Student: The target is the NrtR DNA-binding winged helix domain-containing protein from Iodobacter: MMPIFCLPERFTIAQLKSVTEAIIEKPVQRKSLMHRIEVSSIFNISDEKISSGGRLAQLYSLKPGADLMNFERNLSS

The starting antibody Fv, with heavy (HC) and light (LC) chains each numbered sequentially, is: VH: QVQLQESGGDLVKPGGSLRLSCAASGFTFSSYYMNWVRQAPGKGLEWLSSISEDGSYINYADSVKGRFTISRDNAKNSLYLQMNSLRAEDTAVYYCARERGPEEGIDEFEYWGQGTLVTVSS VL: QSALTQPPSASGSPGQSVTISCTGTSSDILVFFSVSWYQQHPGKAPKLMIYENSERPSGVPDRFSGSKSGNTASLTVSGLQAEDEADYFCSSAEIYSGYVFGGGTKLTVL

The two are predicted to dock like this:
């Protein structure tokens, strides 16, 4: 329902997972997403963390010029 | 086998204090956030507090902030809830709970204790 | 007032299907976070039935299914059995506000 550009400028794993699942219309495995983030060149890891649920969660952002649609397309393959 | 067991529930008067304990077994306790969740009689579930693996990050629901203190002792595989300034609306069954896995982004509680009843009444 | 809204009750006859809804009171909550569902029999602790919108823990029968579309999640119980009579709670996470639970739905098997 919500478009891809509703992902905030800085986001958690949970937010990225939910938005990506809505776009590709498939479940995304958390471990696969974490691995892809670790090896991907398109994300910055923020020095900031945020409260998400009861947890302290890492914030991420896209590097300038990054292609989020290509990243999400590769998750669906 | 993961097991959680609460204890310390009792009848107390308004303004009183009570300390709950949760004994954990069957998993590496120090690798997980731990949580308290309560349920007033005939009512729904309310998350109260979470504490990180080493106790360095703690979060509280607004309803209990400043009155309740979560803590843990990893050497004893135990979680605690110190409840002060108790009110009638704190009457509930109190559960300790662990999330399904230790990873960030897991937001569901798979493992629950049996609960311990706290009654706050004059 | 909970951030997640459920109908207070639902009912069905043995063998039928029943769907319980869970809607965020804010238009965005379930867009950004997965939903989970808990079953609770009287006097017992909650049991996780569905996580990550549609996944079942080991030991939960496949007649329990979950889905999410936009800001609304659904739990469907098919092939209703007497032991399915229980309270059902949806749950999710929020930024800064911890974990939230719906008010619960009492499912009656007629």
């Amino acid at each position: 329902m919500m478009p891809i550009f509703c992902l905030p400028e800085r986001f958690t794993i949970a937010q990225l997972k939910s938005v990506t699942e809505a776009i590709i219309e498939k479940p995304v495995q958390r471990k696969s997403l974490m691995h892809r983030i670790e090896v991907s060149s398109i994300f910055n890891i923020s020095d900031e963390k945020i409260s998400s649920g009861g947890r302290l969660a890492q914030l991420y952002s896209l590097k300038p010029g990054a292609d989020l649609m290509n990243f999400e397309r590769n998750l669906s393959s | 086998q993961v097991q959680l067991q609460e204890s310390g529930g009792d009848l107390v008067k308004p303004g009183g204090s009570l300390r709950l304990s949760c004994a954990a077994s069957g998993f590496t306790f120090s690798s997980y956030y731990m949580n308290w969740v309560r349920q007033a009689p005939g009512k729904g579930l309310e998350w109260l507090s979470s504490i990180s693996e080493d106790g360095s990050y703690i979060n509280y629901a607004d309803s209990v902030k400043g009155r309740f203190t979560i803590s843990r002792d990893n050497a004893k595989n135990s979680l605690y809830l110190q409840m002060n300034s108790l009110r009638a609306e704190d009457t509930a069954v109190y559960y300790c709970a662990r999330e399904r896995g230790p990873e960030e982004g897991i937001d569901e509680f798979e493992y629950w204790g049996q609960g311990t009843l706290v009654t706050v009444s004059s | 007032q909970s951030a997640l809204t459920q109908p207070p009750s639902a009912s069905g006859s043995p063998g039928q299907s029943v769907t319980i809804s869970c809607t965020g009171t804010s238009s965005d909550i379930l867009v950004f976070f997965s939903v989970s569902w808990y079953q609770q029999h009287p006097g017992k602790a909650p049991k996780l039935m569905i996580y990550e919108n549609s996944e079942r823990p080991s030991g939960v029968p496949d007649r329990f299914s979950g889905s999410k579309s936009g800001n609304t999640a659904s739990l469907t119980v098919s092939g209703l059995q007497a032991e399915d009579e229980a309270d059902y709670f949806c749950s999710s996470a929020e930024i800064y506000s911890g974990y939230v639970f719906g008010g619960g739905t009492k499912l009656t098997v007629l």

All structures and binding effects here are predictions from scored computer models, not measurements.

What do HC Tyr33Val, Tyr57Lys and Ile106Gln do in the first step?

Tutor: The variant scores far below the parent sequence, with no reliable pose. In the parent, HC Tyr33 and Tyr57 both lie against target Arg55 and hydrogen-bond to the target's Leu56 backbone and Ser51, respectively, while HC Ile106 meets target Arg30. Removing both rings may leave Arg55 unsupported.

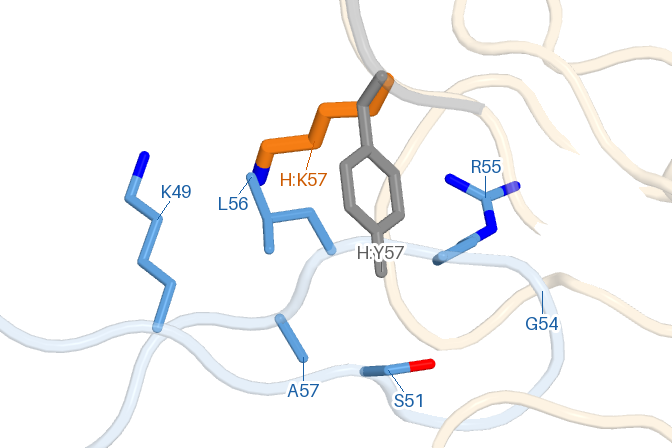
HC Tyr57Lys overlaid on the parent pose near target Ser51, Arg55 and Leu56, with the old side chain gray, the new orange and the target blue. Throughout, dashed lines are the polar contacts of just the one model drawn; the text follows the consensus of the predictions, so the two can differ.

Student: What about HC Asp107Asn with LC Phe33Gln?

Tutor: That scores about level, so the parent sequence stays. LC Phe33 rests on target Ala14, whereas glutamine only grazes that area. HC residue 107 makes marginal contact either way, and gains and losses elsewhere may cancel out.

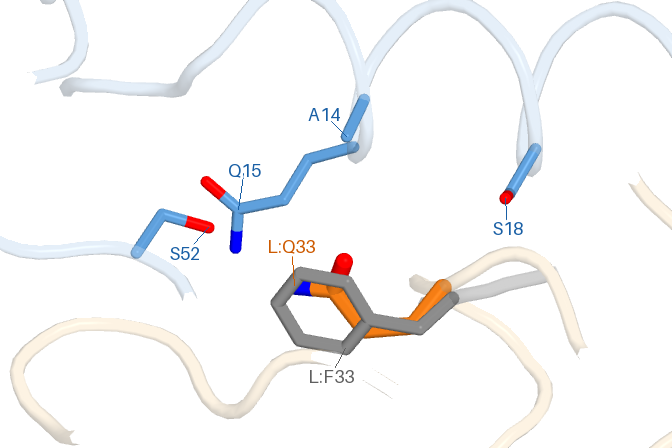
LC Phe33Gln beside target Ala14, Gln15, Ser18 and Ser52.

Student: And HC Tyr33Glu with LC Asp28Glu and Tyr99Asn?

Tutor: They score far below the parent sequence and cannot be placed with confidence. LC Asp28 has no steady contact to lose, but HC Tyr33 covers target Arg55, and LC Tyr99 covers target Gly53 and Gly54. Smaller polar groups probably replace those broad surfaces poorly, even though glutamate could pair with arginine.

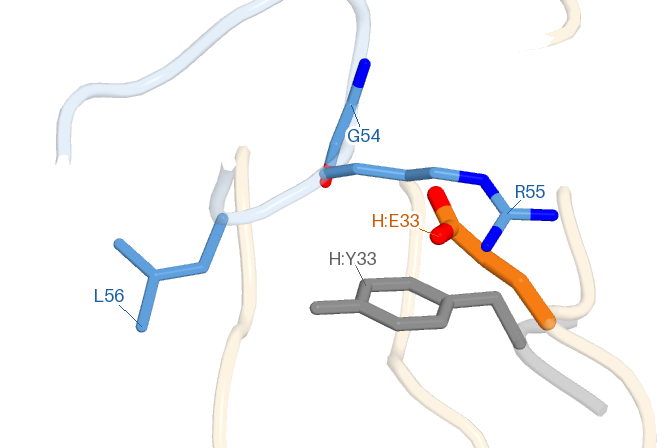
HC Tyr33Glu superimposed on the parent pose at target Gly54, Arg55 and Leu56.

Student: How do HC Ile106His and LC Tyr96Asn fare?

Tutor: The pair scores below the parent sequence. The histidine keeps the packing against target Arg30 and adds a hydrogen bond, while the asparagine preserves contact with target Ile50 and Ser51. Elsewhere, HC Trp47 leaves target Gly54 and hydrogen bonds rearrange. The contacts do not clearly explain the drop.

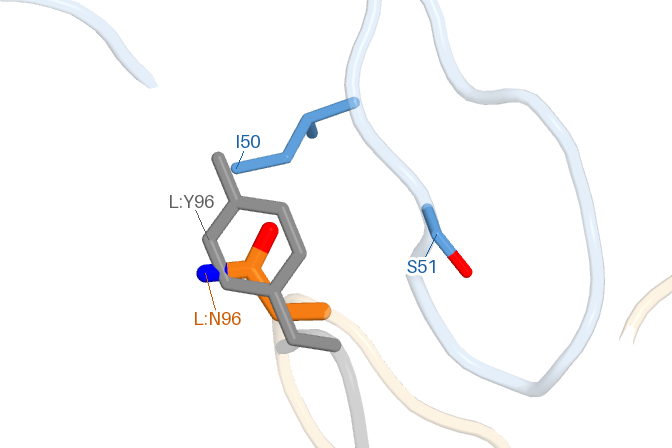
LC Tyr96Asn next to target Ile50 and Ser51.

Student: What happens with HC Glu99Leu plus LC Phe32Val and Phe33Tyr?

Tutor: This step scores above the parent sequence, and all three substitutions carry forward. HC Leu99 gives up a salt bridge to target Arg55. LC Val32 retains only target Cys6 among its partners, and LC residue 33 shifts from target Ala14 to Gln15. Meanwhile, LC Val31 gains packing with target Pro3 and Cys6 and a backbone hydrogen bond to target Ser18. Better seating of this loop may outweigh the losses, but no substitution is tested alone.

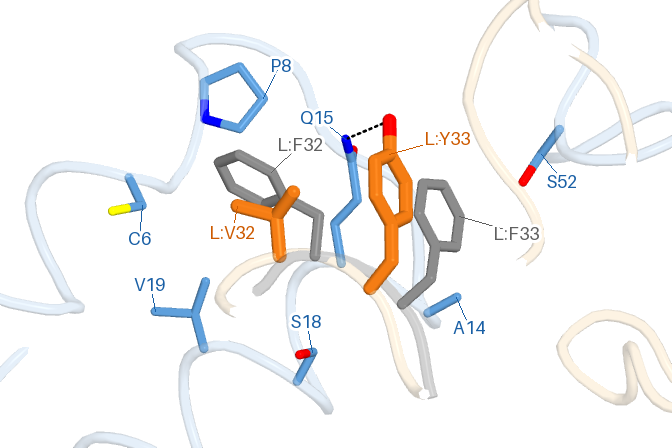
LC Phe32Val and Phe33Tyr among target Cys6, Ala14, Gln15, Ser18 and Val19.

Student: From there, what do HC Gly101Asp and LC Val31Gln give?

Tutor: A design that scores far below the parent sequence. LC Gln31 loses valine's packing with target Pro3 and Cys6 and the bond to target Ser18, suggesting that this patch prefers a nonpolar partner. HC residue 101 only skims target Arg55 either way, though replacing glycine could strain its loop.

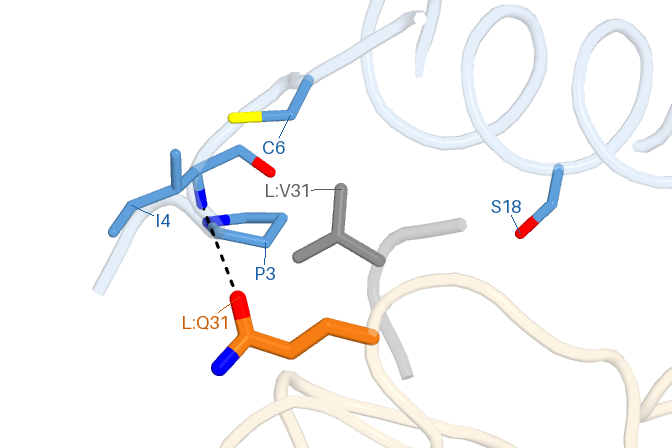
LC Val31Gln near target Pro3, Ile4, Cys6 and Ser18.

Student: How about HC Gly101Tyr with LC Gly98Ser?

Tutor: These score far below the parent sequence, leaving no dependable pose. HC Gly101 lightly touches target Arg55, and LC Gly98 brushes target Gly53 and Gly54. Glycine allows tight turns and close approaches, so added side chains may distort or crowd these loops.

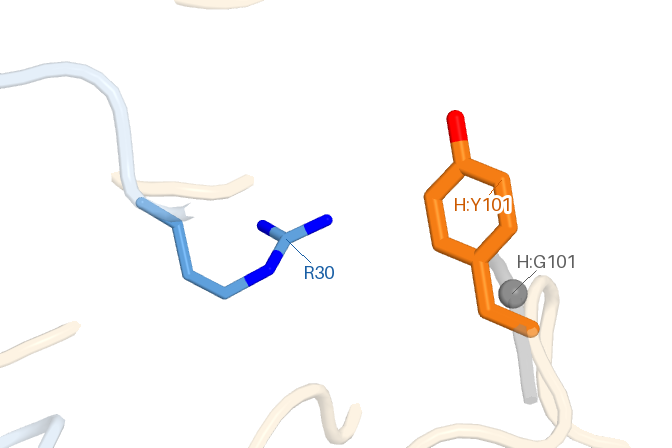
HC Gly101Tyr shown with target Arg30.

Student: What comes of LC Glu94Tyr and Ile95Tyr?

Tutor: Together they score below the parent sequence. LC residue 94 keeps its backbone bond to target Gly53. LC Tyr95 retains isoleucine's contacts with target Gln15, Ile50 and Ser52 and adds a hydrogen bond to target Thr12. However, LC Val31 loses target Pro3 and LC Val32 loses target Cys6, so the extra bulk may unseat the neighboring loop.

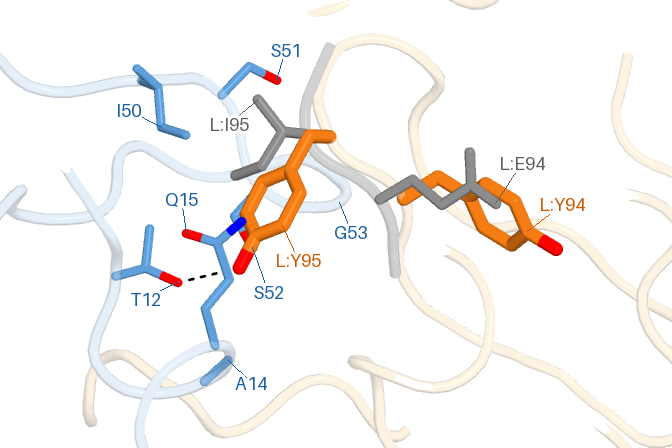
LC Glu94Tyr and Ile95Tyr by target Thr12, Gln15, Ile50, Ser52 and Gly53.

Student: And LC Ser34Tyr with LC Glu94Lys?

Tutor: This variant scores above the parent sequence and replaces it. LC Ser34 hardly reaches target Ser18, but tyrosine lies along the target helix at Lys17, Ser18 and Glu21, hydrogen-bonding to Lys17, Glu21 and the Ser18 backbone. LC Lys94 simply keeps the backbone bond to target Gly53. Despite some losses elsewhere, the tyrosine's reach and hydroxyl plausibly explain the gain, although the charge reversal could contribute.

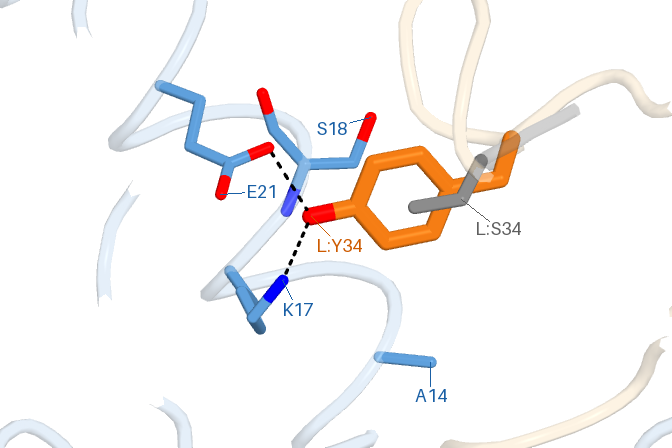
LC Ser34Tyr alongside target Ala14, Lys17, Ser18 and Glu21.

Student: Where do HC Tyr33Arg, HC Tyr57Phe and LC Tyr96Leu land?

Tutor: Far below the parent sequence, with no trustworthy pose. The parent's two HC tyrosines pack against target Arg55, and LC Tyr96 against target Ile50. Putting arginine beside Arg55 could cause repulsion, but the three effects cannot be separated.

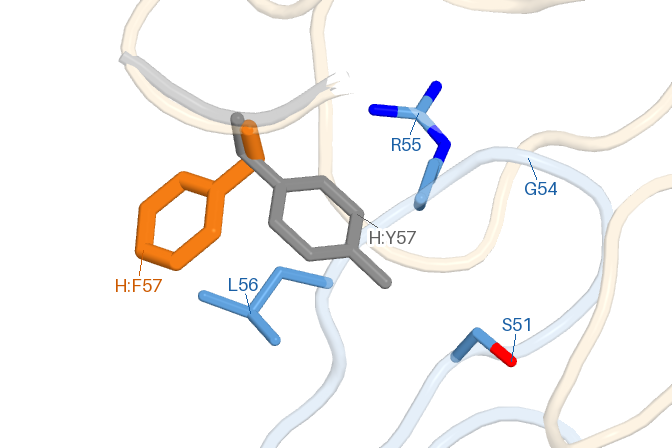
HC Tyr57Phe laid onto the parent pose near target Ser51, Arg55 and Leu56.

Student: What do HC Gly105Arg, LC Lys94Ser and LC Gly98Ser do?

Tutor: They score far below the parent sequence, and the pose becomes uncertain. HC Gly105 sits close to target Ile13, Ala14 and Arg55, where arginine may not fit. LC Gly98 borders target Gly53. LC Lys94 bonds through its backbone, as serine also could, so the glycine replacements are the likelier causes.

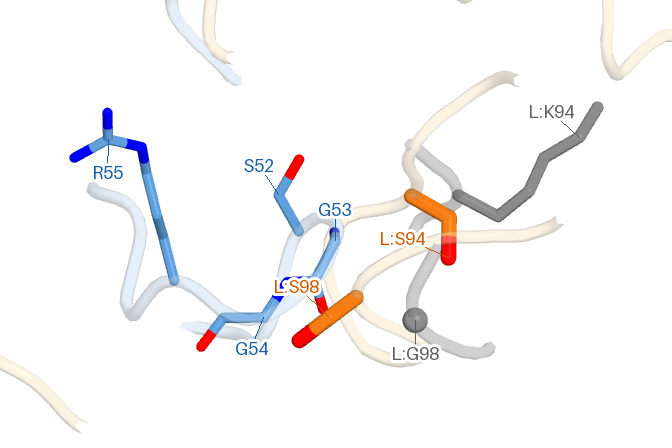
LC Lys94Ser and Gly98Ser overlaid on the parent pose along target Ser52 to Arg55.

Student: Suppose the substitutions are HC Tyr57Arg, HC Ile106Gln and LC Val32Gln?

Tutor: The result is roughly tied with the parent sequence, which is retained. HC Arg57 keeps packing with target Leu56 but not Arg55, while HC residue 106 keeps its backbone bond to target Arg55. LC Gln32 trades packing against target Cys6, Gln15 and Val19 for a hydrogen bond to Gln15. A new salt bridge from HC Glu104 to target Arg30 may help compensate.

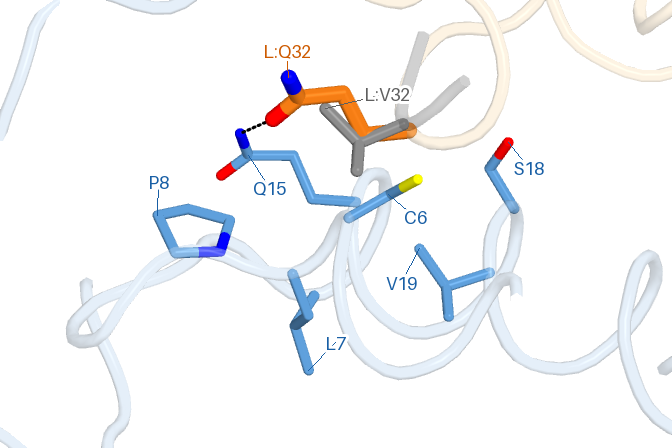
LC Val32Gln amid target Cys6, Gln15, Ser18 and Val19.

Student: What about HC Tyr33Phe, HC Leu99Phe and LC Val31Ser?

Tutor: That combination scores below the parent sequence. Both phenylalanines contact target Arg55, but HC Phe33 lacks a hydroxyl and loses the hydrogen bond to the target's Leu56 backbone. LC Ser31 also gives up packing with target Pro3 and Cys6. Either loss could account for the decline.

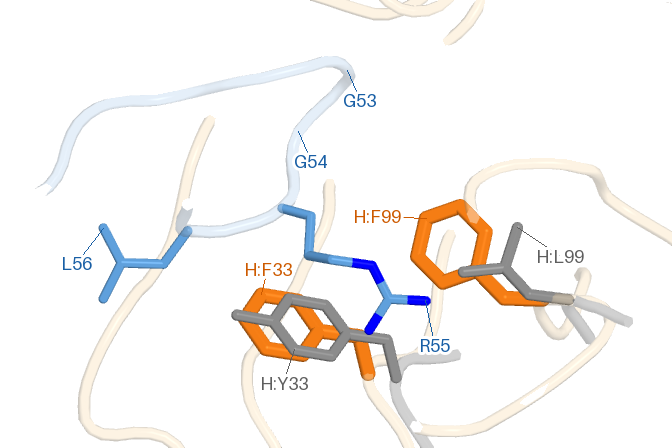
HC Tyr33Phe and Leu99Phe beside target Gly54, Arg55 and Leu56.

Student: How do HC Ser50Arg, HC Gly105Arg and LC Tyr34Arg compare?

Tutor: They score far below the parent sequence, without a credible pose. HC Ser50 lies against target Gly54 and HC Gly105 near target Arg55, so arginines probably bring crowding and repulsion. The step also removes the LC tyrosine that spans target Lys17 to Glu21.

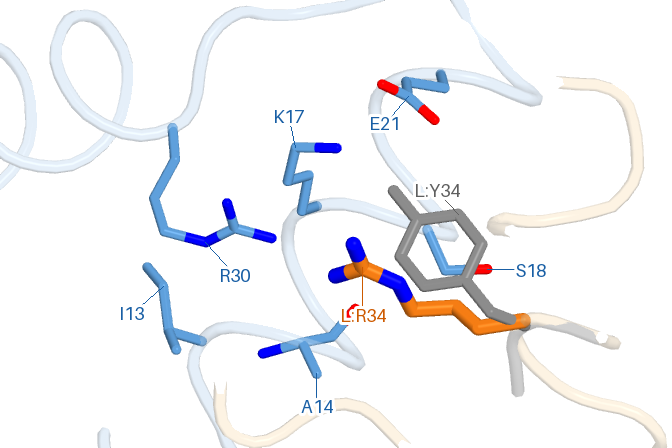
LC Tyr34Arg superimposed on the parent pose near target Lys17, Ser18 and Glu21.

Student: And HC Pro102Trp, Glu104Tyr and Asp107Glu?

Tutor: This set scores far below the parent sequence. HC Trp102 keeps the backbone bond to target Arg55, but HC Tyr104 loses packing with target Ile13 and Ala57 and a bond to the target's Gln58 backbone. HC Glu107 loses aspartate's salt bridge to target Arg55, suggesting that placement matters as well as charge.

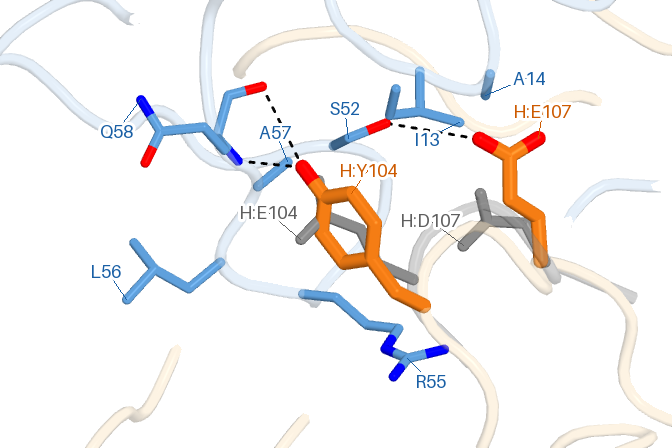
HC Glu104Tyr and Asp107Glu near target Ile13, Arg55, Ala57 and Gln58.

Student: What happens with HC Ile106Asp, LC Ile29Thr and LC Val31Leu?

Tutor: The variant scores above the parent sequence, and all three are kept. HC Asp106 preserves the backbone bond to target Arg55, while nearby HC Glu103 and Glu104 gain salt bridges to target Arg30. LC Leu31 holds target Cys6 but no longer Pro3, and LC residue 29 has no steady contact either way. Improved charge pairing may explain the gain, though no single substitution can be credited.

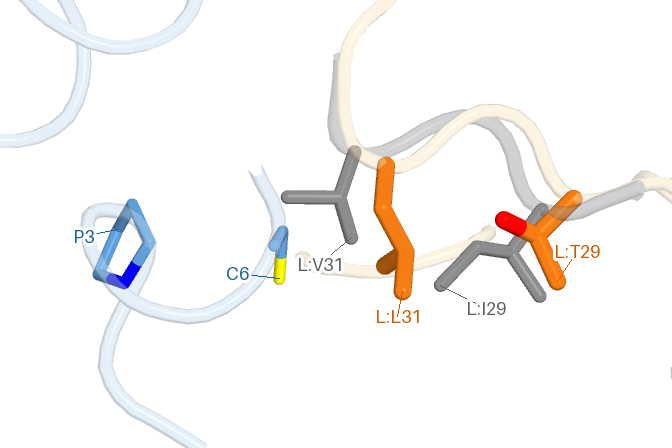
LC Val31Leu and Ile29Thr with target Pro3 and Cys6.

Student: Which design is best overall?

Tutor: That last one, which scores far above the start and has a confidently predicted interface. It carries HC Glu99Leu and Ile106Asp, with LC Ile29Thr, Val31Leu, Phe32Val, Phe33Tyr, Ser34Tyr and Glu94Lys.

Its sequence is: VH: QVQLQESGGDLVKPGGSLRLSCAASGFTFSSYYMNWVRQAPGKGLEWLSSISEDGSYINYADSVKGRFTISRDNAKNSLYLQMNSLRAEDTAVYYCARLRGPEEGDDEFEYWGQGTLVTVSS VL: QSALTQPPSASGSPGQSVTISCTGTSSDTLLVYYVSWYQQHPGKAPKLMIYENSERPSGVPDRFSGSKSGNTASLTVSGLQAEDEADYFCSSAKIYSGYVFGGGTKLTVL

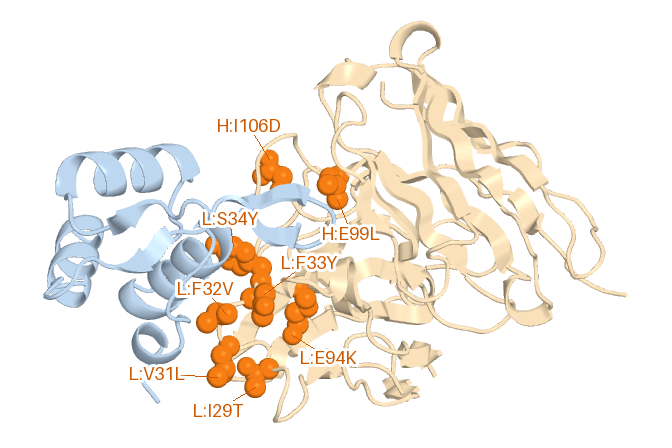
The final complex, with the target pale blue, the binder pale orange and side chains that differ from the start as orange spheres.

Student: So what does this target want from a binder?

Tutor: The predictions favor surrounding target Arg55 with aromatic packing, backbone hydrogen bonds and negative charge. HC Tyr33 supplies a ring and a hydroxyl, and every variant replacing it scores lower, though always alongside other substitutions. HC Tyr57 appears more tolerant. HC Asp107 pairs with target Arg55, while HC Glu103 and Glu104 pair with target Arg30.

On the LC, the models favor aliphatic side chains at 31 and 32 against target Cys6, and tyrosine at 34 along the target helix. LC Ile95, Tyr96 and Tyr99 cover the target from Ile50 to Gly54, helped by backbone bonds from LC residues 94 and 96.

The predictions argue against arginine at HC 33, 50 or 105, polar side chains at LC 31, and replacing the glycines at HC 101, HC 105 and LC 98. Each of these cautions is an inference from substitutions made in combination.